Client: The binder covers a mostly hydrophobic strand surface, with charged residues at one side, on an (S)-ureidoglycine aminohydrolase cupin domain-containing protein from Actinomycetota.

The target is: MRAFSVRDAVLEADELDPAQIVSGTPAVSVLELGEGRGIWEITPGVVTDVEHDEIFVVLSGRATIEVEGGPAIEVGPGDVCLLDAGARTTWTVHETLRKVYQAH

The starting 72-residue minibinder is: REEKRRRLEELRRMLEESGLFSEEDIEEILEAVEEYDEDNTIFVYDNPRVFAIIVILNGVVYLLIRKKERQQ

Co-folded model of the target and the binder:
């Protein structure tokens, strides 16, 4: 069994496609835990994405997630969220957000 | 203290209710979580049948599990 600190886990910078950036200079970092699971972090900014089936728990930070055709939701520490494959989202990251996720 | 005991009891209940863990698995997980003894921690427990992530965040326990595909 492996253990990781919510705050101190070391993530590696991941490339964010410039076409996804709507505003700001957001940067993504990831620690992969295998089998579609990991710890993901993004700094403030506005980005778009096309999602996979995923459940995640917000560990820290704050963002607004807007799903095309749906409402905008606010997320923060302790929130559990579900994303559907193919959903087109816009993330407005207010405070650097870290999440643990499980895709698929 | 009392919070740690409550978290371990909650985690045991969640593991039992999932139906995916043997008693041996449950004891192994609980012992490791108790020995690590820290809040704000993510535990990754994988066995031949399941992928499991246990999150302890500000005293709240989350369990993310996914059953492995059957091997034939």
């Amino acid at each position: 069994m492996r253990a990781f600190s919510v705050r101190d886990a070391v993530l590696e910078a991941d490339e964010l496609d410039p076409a996804q950036i709507v505003s700001g200079t957001p940067a993504v970092s990831v620690l992969e835990l295998g089998e579609g699971r990991g710890i993901w972090e993004i700094t403030p900014g506005v980005v778009t994405d096309v999602e996979h089936d995923e459940i995640f728990v917000v560990l820290s930070g704050r963002a607004t997630i807007e799903v095309e055709g749906g409402p905008a939701i606010e997320v923060g520490p302790g929130d559990v969220c579900l994303l559907d494959a193919g959903a087109r989202t816009t993330w407005t990251v207010h405070e650097t957000l870290r999440k643990v996720y499980q895709a698929h | 203290r009392e919070e740690k005991r409550r978290r371990l009891e909650e985690l045991r209940r969640m593991l039992e209710e999932s139906g995916l863990f043997s008693e041996e698995d449950i004891e192994e997980i609980l012992e490791a979580v108790e020995e690590y003894d820290e809040d704000n921690t993510i535990f990754v427990y994988d066995n031949p049948r399941v992928f499991a992530i246990i999150v302890i965040l500000n005293g709240v326990v989350y369990l993310l599990i996914r059953k492995k595909e059957r091997q034939q």

Consultant: The binder's first strand pairs with the target's N-terminal strand, while its other two strands lay side chains across that surface. All structures and binding changes here are computed predictions, not observations.

Client: The first mutant makes the binder edits A32->P, Y36->G, Y45->F and I65->L. A32 and Y45 touch target M1, loop residue Y36 touches A3, and I65's backbone hydrogen-bonds to Q102. What happens?

Consultant: It greatly underperforms the start in silico, with no reliable placement on the target. Proline may disrupt the second helix, where A32 sits.

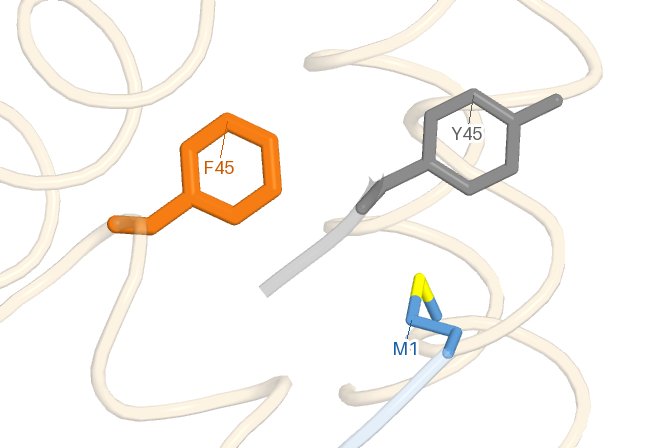
Y45->F near target M1, overlaid on the earlier pose, with the old side chain gray, the new orange and target residues blue. In every panel, a dashed line is a polar contact in that particular model; a bond that most other predictions lack is treated as absent in the text.

Client: What about the strand edits F43->Y, D46->S, I53->V and R66->Y? F43 touches target M1 and A3, D46 forms a salt bridge with R37, I53 contacts R37 and V100, and R66 hydrogen-bonds to the backbones of E35 and A103.

Consultant: In silico this underperforms badly, and its binding mode is uncertain. Removing the charge that pairs with target R37 may contribute.

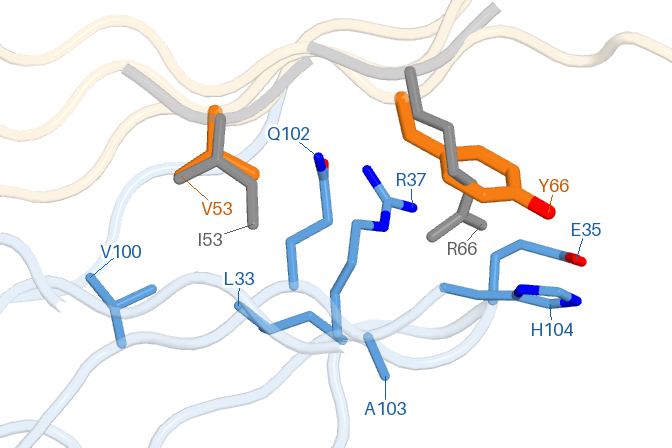
R66->Y and I53->V, overlaid on the earlier pose, near target E35, R37 and V100.

Client: And F51->W, I53->E and Y62->F? On the second strand, F51 meets target E35 and R37, and I53 meets R37 and V100. Third-strand Y62 covers target V57, G78 and V80, hydrogen-bonding to G78's backbone.

Consultant: The mutant underperforms by a wide margin in silico, leaving no trustworthy contacts. Burying glutamate against hydrophobic target V100 could be costly.

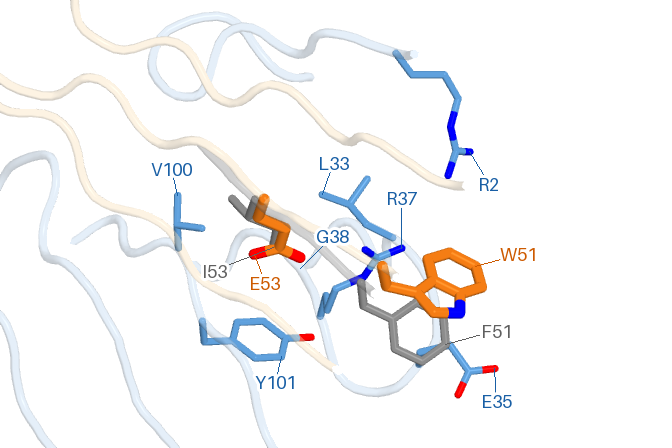
I53->E and F51->W near target E35, R37 and V100.

Client: Suppose Y62->F comes with T41->I and I42->V on the first strand? T41 only grazes the target, while I42 pairs with target F4's backbone and touches V6, I39, L59 and V100.

Consultant: That also greatly underperforms in silico. I41 reaches target A3, and V42 keeps the backbone pairing but packs only against L59. F62 loses the bond to target G78, and D46 its salt bridge; these polar losses may outweigh the new packing.

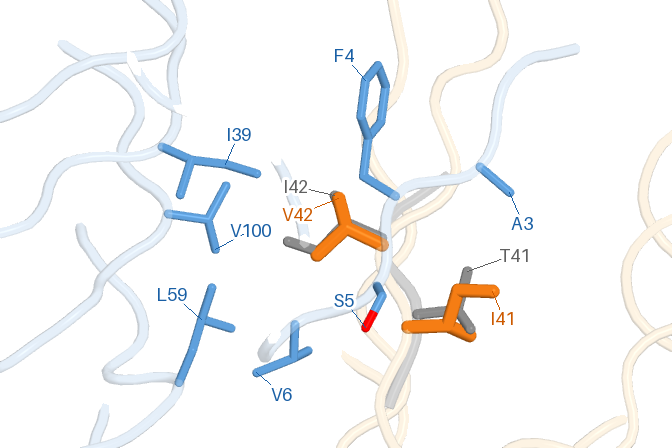
I42->V and T41->I near target A3, F4 and L59.

Client: How about Y62->W, L64->V and I65->L on the third strand? Y62 and I65 bond to target G78 and Q102, respectively, and L64 rests against I55, V57 and Q102.

Consultant: It underperforms severely in silico and finds no convincing pose, so the start remains the running best. Tryptophan may crowd the surface while valine leaves a gap.

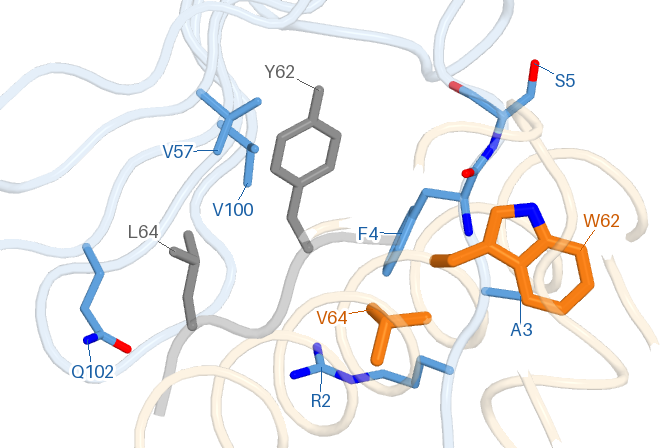
Y62->W and L64->V, overlaid on the earlier pose, near target V57, V100 and Q102.

Client: Take I42->V, F51->A and L64->I, one per strand. The old side chains meet the target around L59, R37 and I55, respectively.

Consultant: This outperforms the start in silico, and all three edits carry forward. V42 touches target L59 and V100, A51 retains E35 and R37, and I64 retains I55 and Q102. The backbones of binder Y45 and A52 gain hydrogen bonds to target R37, though I65's bond to Q102 goes. Alanine may make room for R37, but no edit is isolated.

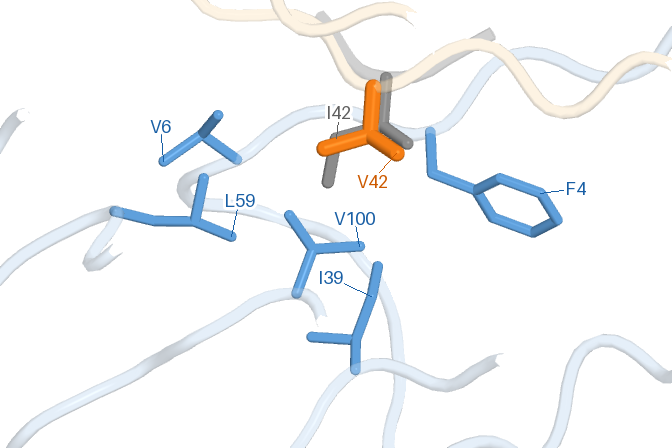
I42->V near target F4, L59 and V100.

Client: On that running best, what do I29->L, Y36->F and I53->M do? Second-helix I29 now touches target M1, Y36 touches A3, and I53 contacts R37, V100 and Q102.

Consultant: Together they underperform in silico. Each new residue keeps those partners, and D46 gains a salt bridge to target R2, but I64 loses target I55. Flexible methionine may unsettle the neighboring packing.

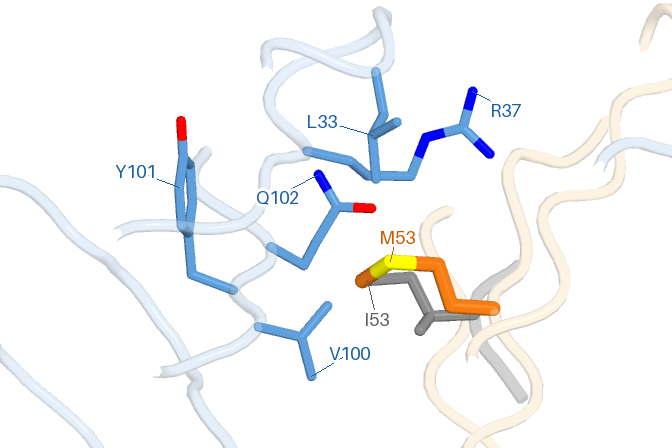
I53->M near target R37, V100 and Q102.

Client: Consider I29->L, Y36->V, L57->Y and R66->Q. The first two sites touch target M1 and A3. Second-strand L57 meets target V6 and L59, while R66 now pairs with E35's charge and backbone and touches Q102 and H104.

Consultant: It underperforms heavily in silico, without a dependable complex. Tyrosine may be too bulky, and glutamine cannot form the salt bridge.

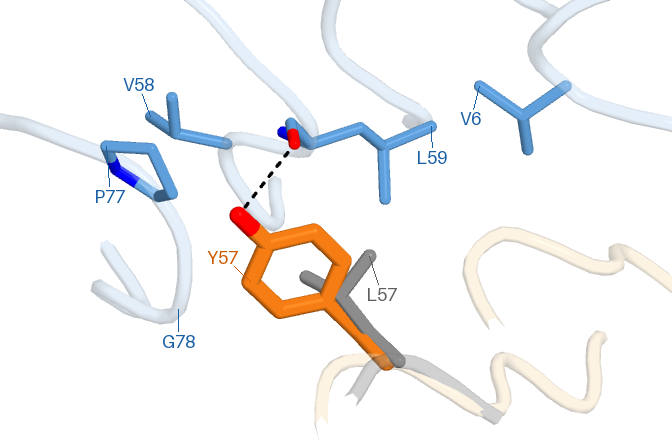
L57->Y near target V6, L59 and P77.

Client: What of V33->P, V44->A, I53->F and L57->F? Helical V33 brushes target M1, and first-strand V44 pairs with R2's backbone and contacts F4 and L33. I53 and L57 cover target V100 and L59.

Consultant: In silico it greatly underperforms, and its placement is unresolved. A kinked helix, a cavity or aromatic crowding could each be responsible.

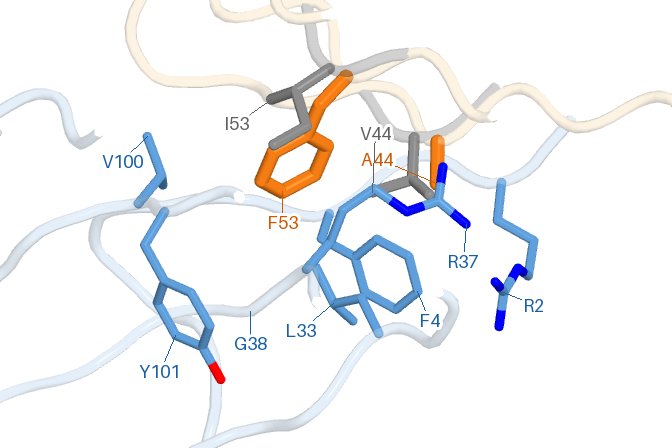
I53->F and V44->A near target F4, L33 and V100.

Client: And A51->N, L57->M, Y62->F and R66->H? A51 sits against target E35 and R37, L57 against V6 and L59, and Y62 and R66 bond to G78 and E35.

Consultant: This mutant underperforms sharply in silico. N51 keeps its partners, and M57 trades target V6 for P77. F62 and H66 preserve their packing but lose the bonds to target G78 and E35, suggesting that shape alone is insufficient there.

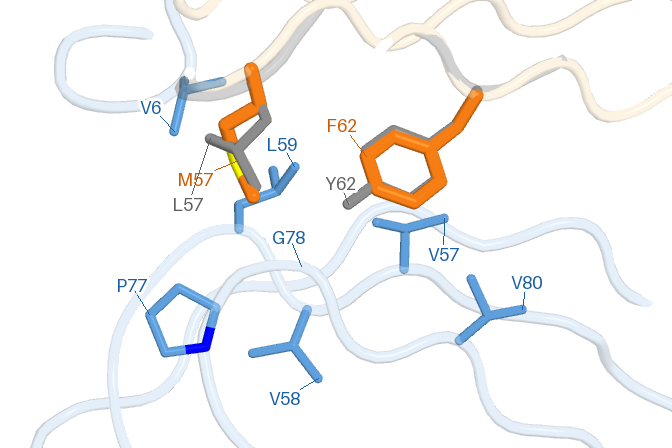
L57->M and Y62->F near target L59, P77 and G78.

Client: How does I29->L fare with D46->E, A52->K and R66->M? I29 touches target M1, D46 and second-strand A52 hold R37, and R66 holds E35.

Consultant: It underperforms by a large margin in silico, with no clear docking arrangement. Lysine might repel target R37, and methionine offers E35 no opposite charge.

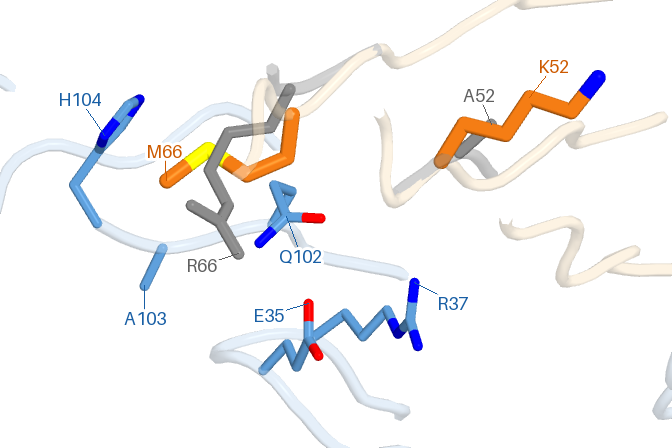
R66->M and A52->K near target E35 and R37.

Client: Suppose R66->M comes instead with A32->V, N40->F and D46->P? A32 touches target M1, loop residue N40 packs and backbone-pairs with V6, and D46 bridges to R37.

Consultant: The combination greatly underperforms in silico and yields no credible interface. It removes the partners of target E35 and R37, and proline probably distorts the first strand.

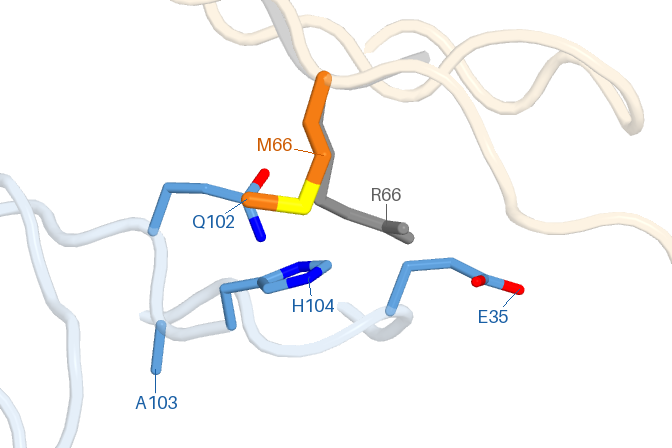
R66->M near target E35, Q102 and H104.

Client: What about I29->L, L57->K and Y62->Q? Those positions cover target M1, the V6 and L59 pair, and the patch around G78.

Consultant: In silico it underperforms badly, and its contacts cannot be assigned reliably. Polar side chains likely suit these hydrophobic patches poorly.

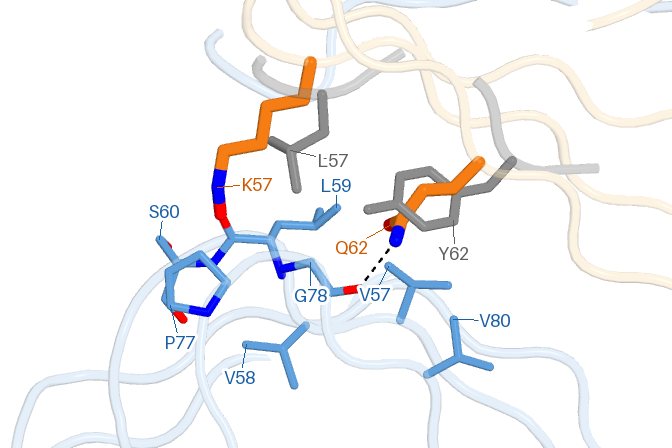
L57->K and Y62->Q near target V57, L59 and V80.

Client: And Y62->Q with V42->F and A52->S? V42 touches target L59 and V100, and A52's backbone bonds to R37.

Consultant: It underperforms severely in silico, although F42 adds packing against target F4, L33 and I39, and S52 keeps its bond. Q62 still bonds to target G78 but packs only against V57, and binder L57 loses target V6. The hydrogen bond may need the ring alongside it, or F42 may overfill its site.

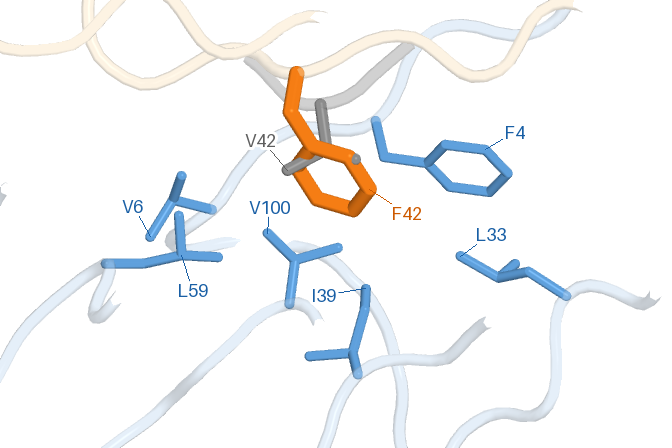
V42->F near target F4, L33, I39 and L59.

Client: Take A32->L, Y36->M, N40->L and R66->A. The old residues meet target M1, A3, V6 and E35, respectively.

Consultant: This greatly underperforms the running best in silico, with an uncertain pose. Alanine is probably too short to reach target E35, and either leucine could disturb the fit along the target's N-terminal strand.

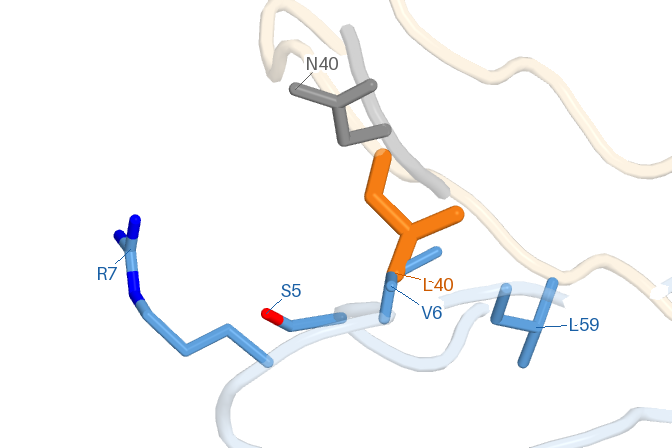
N40->L, overlaid on the earlier pose, near target S5, V6 and R7.

Client: How about Y36->N, T41->V, V60->R and R66->K? Y36 touches target A3, T41 skims A3, F4 and V6, and third-strand V60 has no consistent partner. R66 engages target E35, Q102 and H104.

Consultant: In silico this outperforms the running best, so all four edits stay. N36 and V41 only graze the target, and R60 makes no lasting contact. K66 keeps the bond to target E35's backbone and the Q102 packing, but loses the salt bridge and H104. These contacts do not explain the gain, though they suggest the salt bridge is dispensable.

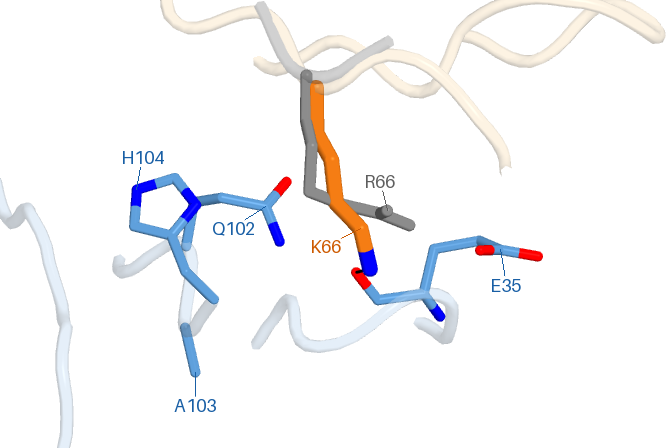
R66->K near target E35, Q102 and H104.

Client: Which design is best overall?

Consultant: That one, carrying Y36->N, T41->V, I42->V, F51->A, V60->R, L64->I and R66->K. It outperforms the start in silico, with a confidently predicted interface.

Its sequence is: REEKRRRLEELRRMLEESGLFSEEDIEEILEAVEENDEDNVVFVYDNPRVAAIIVILNGRVYLIIKKKERQQ

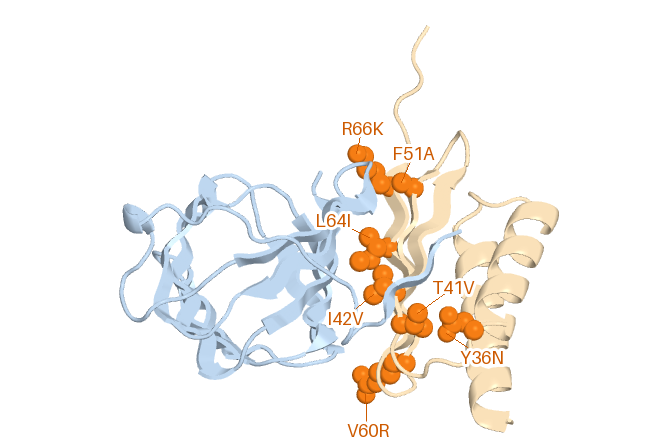
The final complex, with the target pale blue, the binder pale orange and side chains that differ from the start as orange spheres.

Client: So what does this target want from a binder?

Consultant: Edits always come in groups, so individual preferences are inferences. The predictions favor backbone pairing from binder positions 40, 42 and 44 to target V6, F4 and R2, with medium-sized aliphatic side chains at 42, 44, 53, 57 and 64 covering the hydrophobic face. Around target R37, they favor aspartate at binder 46, a small residue at 51, and backbone bonds from 45 and 52. Tyrosine at 62 supplies both a ring and a hydrogen bond, while lysine or arginine at 66 reaches target E35's backbone. They disfavor mutants that put proline in a helix or strand, add aromatic bulk or charge at the aliphatic positions, or replace binder Y62.